Side-chain changes in a nanobody against a ChrR-like cupin domain

The target was a bacterial ChrR-like cupin domain-containing protein: MAREPQGGTVMTEISINSADLPWERAENYPDGTMRKTLRKDSSGNPLTMLLKLPPGFAMDEHSHVVTEHHYLLEGEYEVKGEIFRAGQYHLISQHTDHGPFRSANGALLLVIWES

The starting binder was a 126-residue nanobody: QVQLVESGGGLVQPGGSLRLSCAASGSISRDRVMGWYRQAPGKQRELVAHITYDGRTYYADSVKGRFTISRDNAKNTVYLQMNSLKPEDTAVYYCNEERGLGGPGFIIWKDGDDSWGQGTQVTVSS

In silico complex, binder last:
């Protein structure tokens, strides 16, 4: 069954293969952290991205101004002594402290922010 | 601890404009993000806009294209230019500063010691 054409007002579908995007430095994250931005707001801020944590990643406890979703795609990370593996989902409400985070061997996450 | 004082609120008709100001009592450190939040009766306080020390901005979807945050470092002042105002913009608007970094999700560090102003009322009504 063929897909319906998109409507005439706003974009109704975003379709991107991340393999076609370059890795960029993830500014404001620990050194060596890389990202691929899949969706942006009108001001160019990322709303959906892949976040690649380097081996030895460490980030202090913090919160975000907006609600954040994490989905762990590859690798592992540790929070407060608990190790999480691929498949782990976290929802972190705005202004909710989380972390500190460590990833000895690196990880790949899907990160989504709500507005 | 920096003190923040908002001004510029008032009553305006739909489609009108207002410019809010937030004067800080001293210089804002490079690791501080300045922001405008608003709270309507019966609702949670919500982020409207943020600006980093180096001028990177973030806007809530509900205000994009209508509101502009800016800063004047010489005057220790942050502004919110509010155009094309709608009744749903009616709220108390608060200025704040938080220890954090711009970029995706705007990181706010746990030990930040936020400062908040007292708020200024914006009412959009015909």
């Amino acid at each position: 069954m063929a897909r319906e054409p998109q409507g005439g007002t706003v974009m109704t579908e975003i379709s991107i293969n991340s393999a076609d995007l370059p890795w960029e430095r993830a500014e404001n994250y620990p050194d060596g952290t890389m990202r691929k931005t899949l969706r942006k707001d009108s001001s160019g801020n990322p709303l959906t991205m892949l976040l690649k944590l380097p081996p030895g990643f460490a980030m202090d406890e913090h919160s975000h101004v907006v609600t954040e979703h994490h989905y762990l795609l590859e690798g592992e990370y540790e929070v407060k002594g608990e190790i999480f593996r691929a498949g782990q989902y976290h929802l972190i409400s705005q202004h909710t402290d989380h972390g500190p985070f460590r990833s000895a061997n690196g990880a790949l996450l899907l990160v989504i922010w709500e507005s | 601890q920096v003190q923040l004082v908002e001004s510029g609120g008032g009553l305006v008709q739909p489609g009108g404009s207002l410019r809010l100001s937030c004067a800080a009592s001293g210089s804002i450190s490079r690791d501080r993000v300045m922001g405008w939040y608003r709270q309507a009766p019966g609702k949670q306080r919500e982020l409207v806009a943020h600006i980093t020390y180096d001028g990177r901005t973030y806007y809530a979807d509900s205000v994009k294209g209508r509101f502009t945050i800016s800063r004047d470092n010489a005057k220790n002042t942050v502004y919110l230019q509010m155009n094309s105002l709608k009744p749903e913009d009616t709220a108390v608007y608060y200025c704040n500063e938080e220890r954090g970094l711009g970029g995706p999700g705007f990181i706010i560090w746990k030990d930040g010691d936020d400062s908040w102003g007292q708020g200024t009322q914006v009412t959009v009504s015909s």

The site centred on target residues Met59 to Val66, flanked by Asn28, Asn45, Pro46 and Trp113. The binder's CDR3 loop ran along this stretch, and CDR2 met Asn45, Val65 and Val66. Residues are numbered sequentially along each chain, not by an antibody scheme. Nothing was measured in the laboratory; every structure and outcome was computed.

The first trial was Leu101Asn/Pro104Gly, in CDR3. Leu101 lay against target Asn28, and Pro104 against target Pro46, Met49 and Trp113. Relative to the starting design, the predicted interaction was much stronger, and the variant became the running best. Asn101 still met Asn28, while the Gly104 backbone formed hydrogen bonds with target Tyr29, His64 and Trp113. Glycine has the backbone NH that proline lacks and bends more freely, which may explain this, although neither change was tested alone.

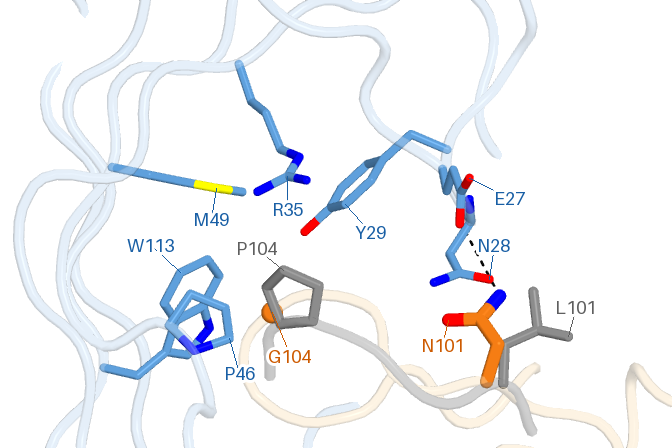
Pro104Gly and Leu101Asn near target Asn28, Tyr29 and Trp113, with old side chains gray, new ones orange and target residues blue. Dashes in these pictures mark polar contacts in a single prediction; the text counts only contacts that most of the models share.

The second trial was Gly104Met/Gly105Leu/Phe106Ser/Trp109Tyr. The glycines made backbone hydrogen bonds, Gly105 with target Val65. Phe106 touched target Asn45, His64 and Val65, and Trp109 covered target Met59, Asp60 and His62. The variant showed a large loss in predicted affinity. No reliable pose emerged; crowding at the glycines and lost aromatic surface were both plausible causes.

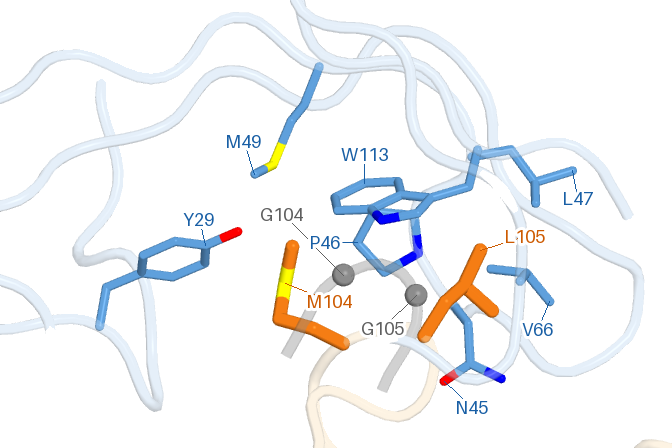
Gly104Met and Gly105Leu near target Tyr29, Pro46 and Trp113.

The third trial was Arg56Gln/Gly102Asn. Arg56, in CDR2, was hydrogen-bonded to target Asn45, and Gly102 grazed target Asn28. Predicted affinity decreased sharply. Both new residues only brushed the target, Gly104 lost its bond to Tyr29, and binder Ile107 left Met59. Despite some new contacts, the loop seemed to have settled less favorably.

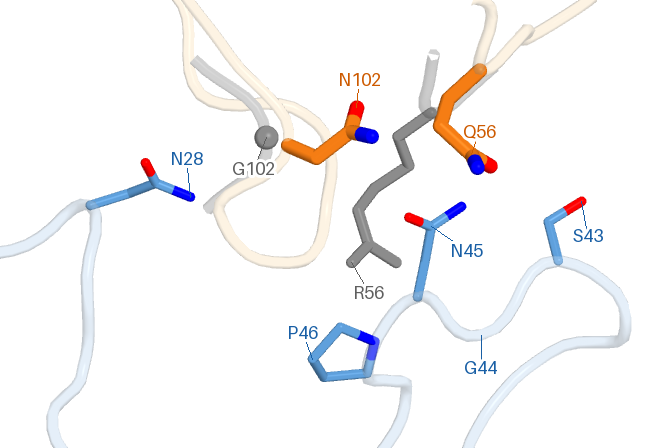
Arg56Gln and Gly102Asn near target Asn28 and Asn45.

The fourth trial, Met34Arg/Asn101Leu/Gly104Pro/Trp109Pro, restored two starting residues. Met34, in CDR1, had no steady target contact, Asn101 met Asn28, Gly104 held its backbone bonds, and Trp109 covered Met59, Asp60 and His62. The modelled complex was far less stable and had no dependable pose. The starting design had docked with Leu101 and Pro104, so Arg34 or Pro109 probably added to the damage.

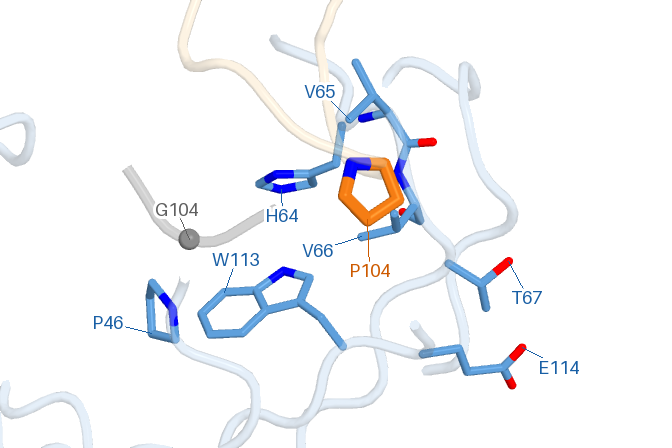
Gly104Pro, laid onto the earlier design's pose, near target His64, Val65 and Trp113.

The fifth trial was Gly105His/Ile108Val. These residues paired backbone to backbone with target Val65 and Ser63, respectively. The model said the changes greatly weakened the interface, and it could not place the binder with confidence. Valine is a modest trim of isoleucine, so the ring added at 105 was the likelier cause.

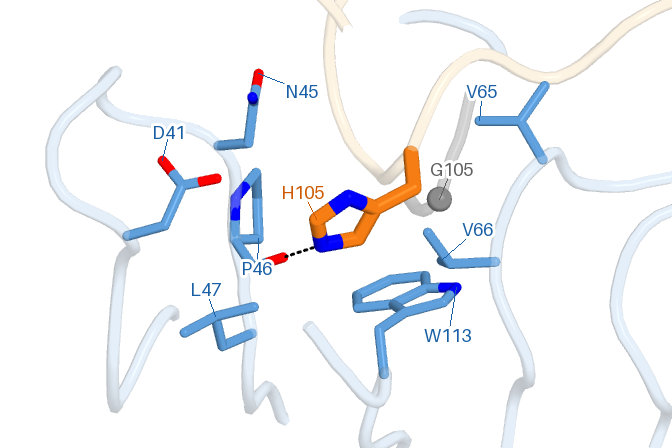
Gly105His near target Pro46, Val65 and Trp113.

The sixth trial was Gly102Ile/Ile108Leu, at the glycine skimming Asn28 and the isoleucine paired with Ser63. Relative to the running best, the predicted interaction was much weaker. Leu108 kept the backbone bond and gained contact with Val65, but binder Leu47 lost Val65, and Arg56 and Thr57 lost contacts with Asn45. The local gain apparently came at the expense of the surrounding interface.

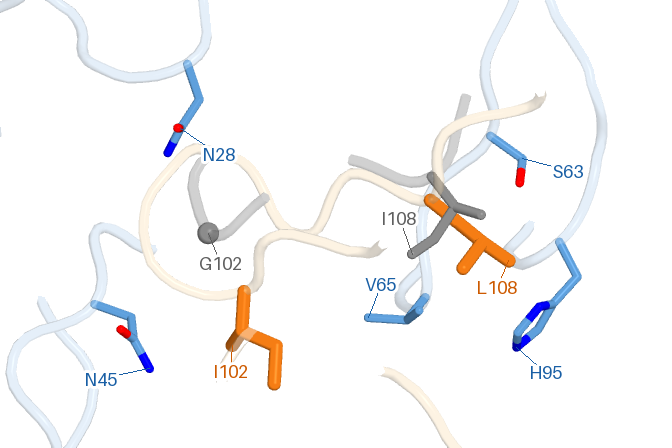
Ile108Leu and Gly102Ile near target Asn28, Asn45, Ser63 and Val65.

The seventh trial was Gly103Ala/Gly104Pro/Gly105Ser/Ile108Thr. Gly103 lightly touched target Asn28 and Tyr29, and the other three made backbone bonds to the site. The computed result was a large loss in affinity, with no trustworthy pose. Replacing three consecutive glycines probably restricted the turn the loop needed.

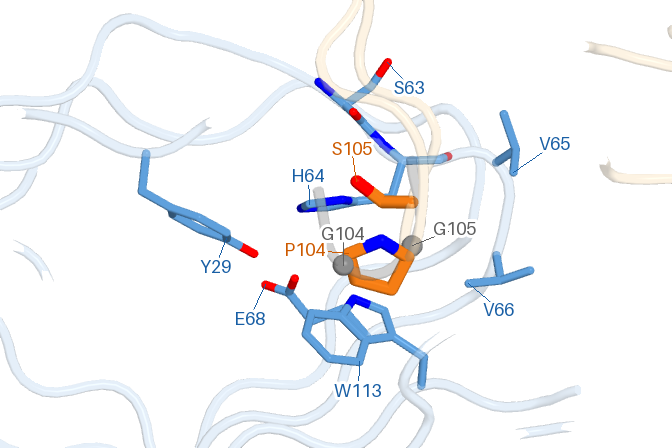
Gly104Pro and Gly105Ser, laid onto the earlier design's pose, near target Tyr29, His64 and Val65.

The eighth trial was Arg56Lys/Gly104Lys/Phe106Met/Ile108Val. Arg56 and Phe106 both met Asn45, while Gly104 and Ile108 bound through their backbones. Predicted affinity fell steeply, and the binder's position became uncertain. Lysine at 104 was the most drastic change, placing a long, charged chain where the backbone had approached closely, but its effect was not isolated.

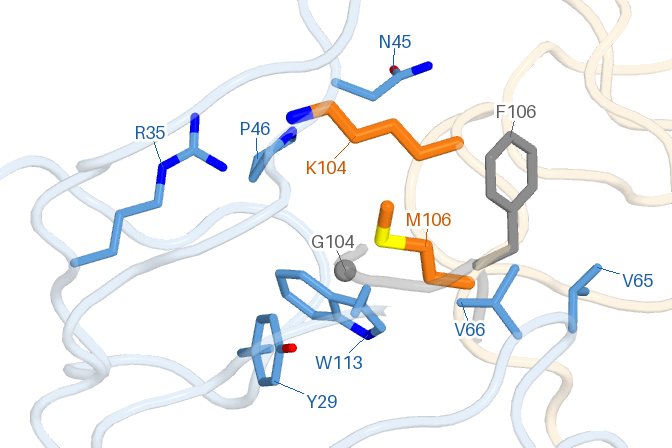
Phe106Met and Gly104Lys near target Tyr29, Val65 and Trp113.

The ninth trial was Gly103Arg/Gly105Asn, at the glycines beside Asn28 and Tyr29 and paired with Val65. Following these changes, the complex was predicted to be far less stable. Without a credible pose, neither could be singled out.

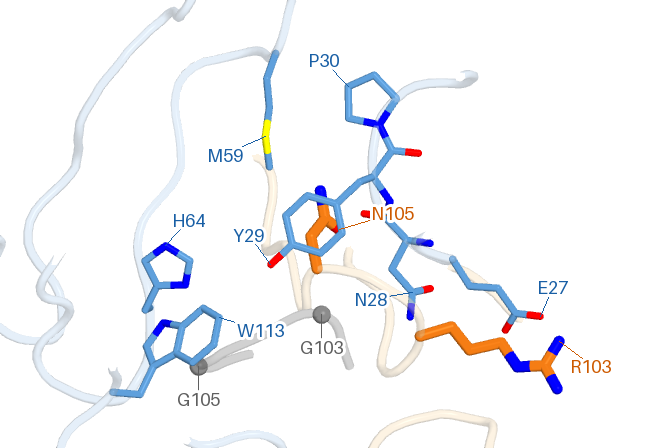
Gly105Asn and Gly103Arg, laid onto the earlier design's pose, near target Asn28, Tyr29 and His64.

The tenth trial made Gly105Asn alone, at the backbone partner of Val65. The model said this severely weakened the interface, again leaving no reliable pose. This one change was therefore enough to account for the previous result. Leucine, histidine and serine here had also accompanied large losses, suggesting that the position had no room for a side chain or needed a conformation peculiar to glycine.

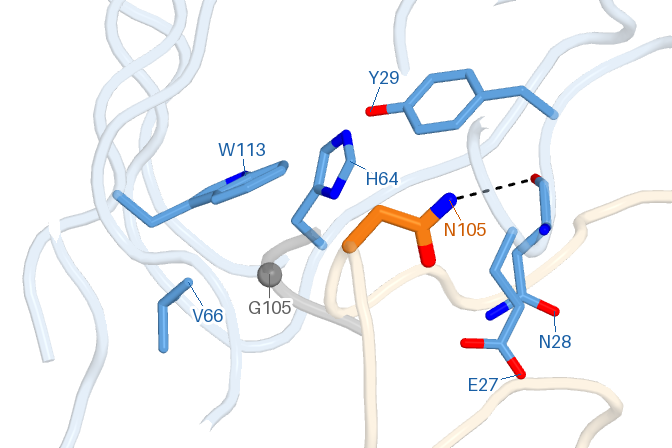
Gly105Asn near target Tyr29, His64 and Trp113.

The eleventh trial was Asn101Phe/Gly102Pro/Gly104Pro/Trp109Phe. The first two positions lay by Asn28, Gly104 bonded to Tyr29, His64 and Trp113, and Trp109 covered Met59, Asp60 and His62. The predicted interaction was much weaker than that of the running best, and the docking was unresolved. Two prolines may have stiffened the loop into an unsuitable shape.

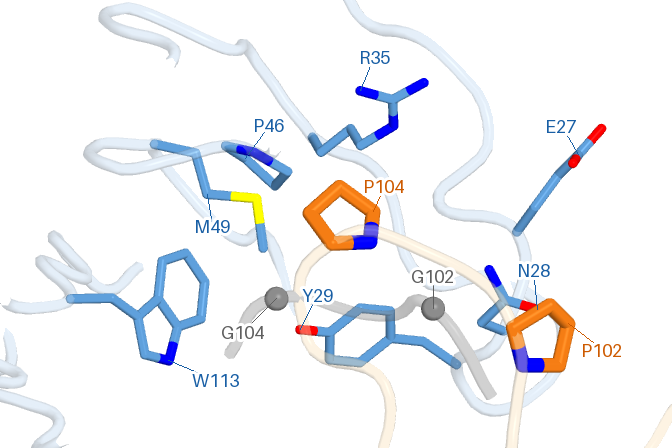
Gly104Pro and Gly102Pro, laid onto the earlier design's pose, near target Asn28, Tyr29 and Trp113.

The twelfth trial was Arg32Tyr, at a CDR1 residue with no steady target contact. The variant showed a gain in predicted affinity and became the running best. Tyr32 made no lasting contact either, so the contacts did not explain the gain.

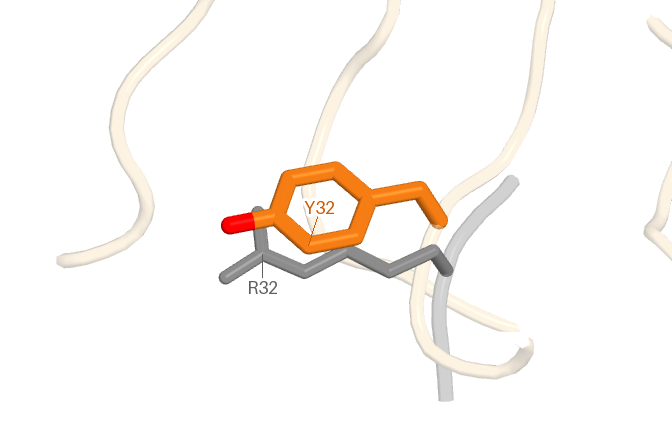
Arg32Tyr, with no target residue close enough to be drawn.

The thirteenth trial was Met34Arg/Glu98Arg, in CDR1 and at the base of CDR3. Neither old residue steadily touched the target. Predicted affinity decreased greatly, and no convincing pose remained. Position 34 usually points into a nanobody's core, where a charge could disturb the fold supporting the loops.

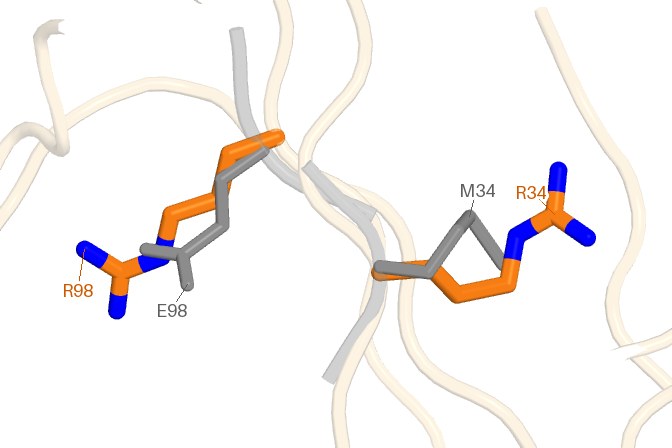
Glu98Arg and Met34Arg, laid onto the earlier design's pose, with no target residue close enough to be drawn.

The fourteenth trial was Tyr58Arg/Asn101Gly/Gly105Pro/Ile108Val. Tyr58, in CDR2, rested on target Val65 and Val66, while the others met Asn28, Val65 and Ser63, respectively. The modelled complex was far less stable and lacked a settled pose. Losing Gly105 may have sufficed, and arginine would be a poor partner for the nonpolar valines.

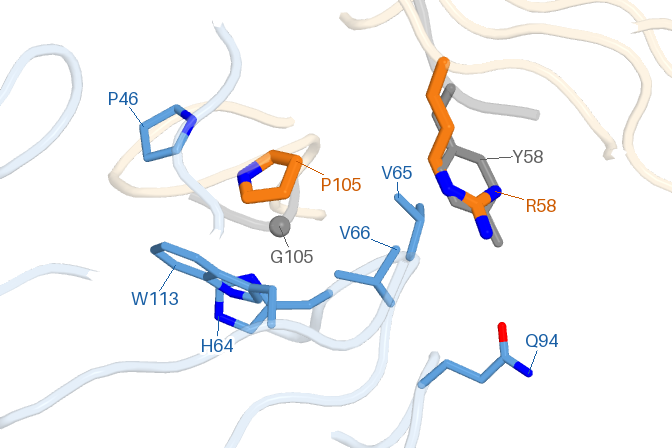
Tyr58Arg and Gly105Pro near target His64, Val65 and Val66.

The fifteenth trial was Val33Ile/Asp54Glu/Arg56Met/Glu98Arg. Arg56 by now only grazed target Asn45 and Pro46, and the others had no steady contact. The model said the changes strengthened the interface, and all four were carried into the running best. Met56 lay against Asn45, while the others stayed clear of the target. That closer fit may have helped, but the credit could not be divided. The tolerance of Arg98 here pointed to Met34Arg as the likelier problem in the thirteenth trial.

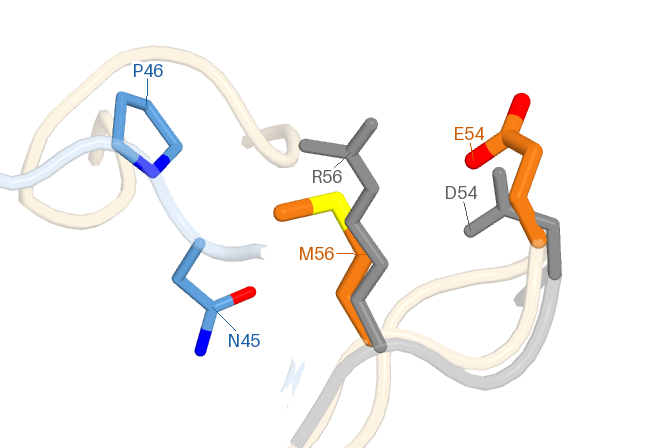
Arg56Met and Asp54Glu near target Asn45 and Pro46.

The sixteenth trial was Asn101His/Gly103Ser. Asn101 lay against Asn28, and Gly103 skimmed Asn28 and Tyr29. Relative to the running best, the predicted interaction was much weaker, with no dependable pose. Even a small side chain at 103 may have hindered the turn, although His101 could also have been responsible.

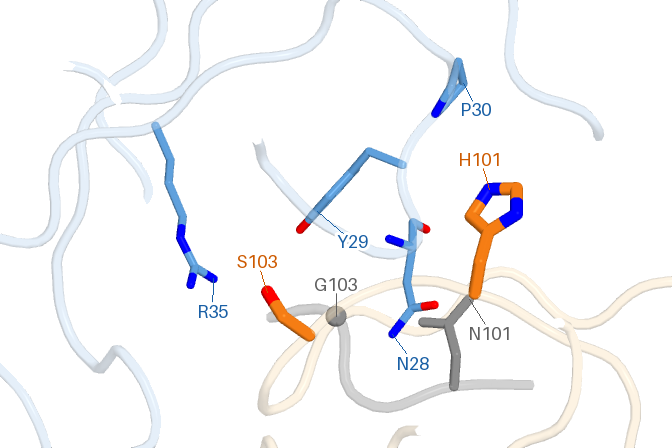
Asn101His and Gly103Ser near target Asn28, Tyr29 and Pro30.

The seventeenth trial was Gly102Ile/Gly103Arg/Ile108Val/Trp109Leu. The glycines lay by Asn28, Ile108 paired with Ser63, and Trp109 covered Met59, Asp60 and His62. The variant suffered a large loss in predicted affinity and could not be reliably placed. It probably combined a constrained turn with too little surface at 109.

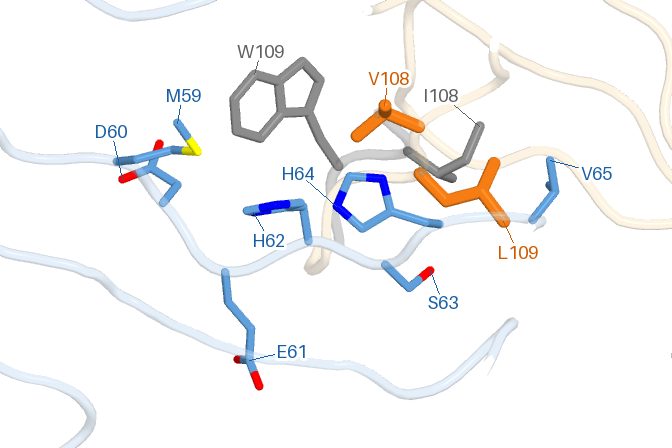
Trp109Leu and Ile108Val near target Met59, His62 and Ser63.

The best design overall came from the fifteenth trial and carried Arg32Tyr/Val33Ile/Asp54Glu/Arg56Met/Glu98Arg/Leu101Asn/Pro104Gly. It had a confidently modelled interface and was predicted to bind far better than the starting design.

Its sequence was: QVQLVESGGGLVQPGGSLRLSCAASGSISRDYIMGWYRQAPGKQRELVAHITYEGMTYYADSVKGRFTISRDNAKNTVYLQMNSLKPEDTAVYYCNERRGNGGGGFIIWKDGDDSWGQGTQVTVSS

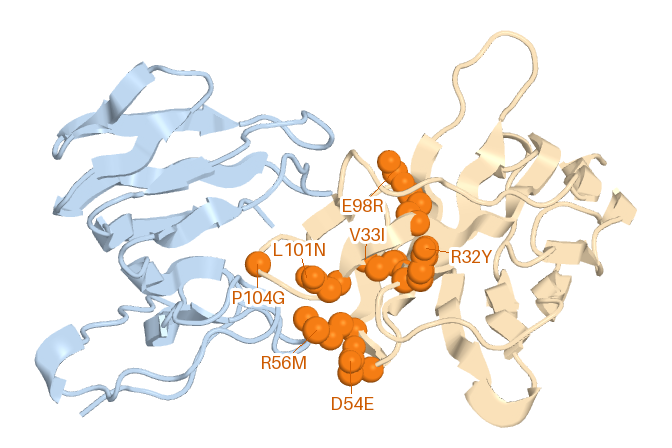
The whole final complex, with the target pale blue, the binder pale orange and side chains that differ from the start as orange spheres.

The predictions favor a binder whose CDR3 backbone lies close against this target. Gly104 bonds to target Tyr29, His64 and Trp113, and the backbones of Gly105, Ile108 and Lys110 pair with target Val65, Ser63 and Glu61. Large nonpolar side chains complete the fit: Ile107 and Trp109 over target Met59 and His62, and Phe106, Leu47, His50 and Tyr58 gathered around target Val65. Lys110 supplies a positive charge for target Glu61. At the edges, Asn101 meets target Asn28, and Met56 and Thr57 meet target Asn45. These roles rest mostly on modelled contacts, since few positions were changed alone.

Above all, the predictions disfavor replacing the glycines from 102 to 105, with direct evidence at 105 and evidence from combined changes elsewhere. Variants that altered Ile108, shrank Trp109 or put arginine at 34 also fared poorly, though always alongside other changes. Once Gly104 and Asn101 were in place, the further predicted gains came from changes outside the contacting stretch of CDR3.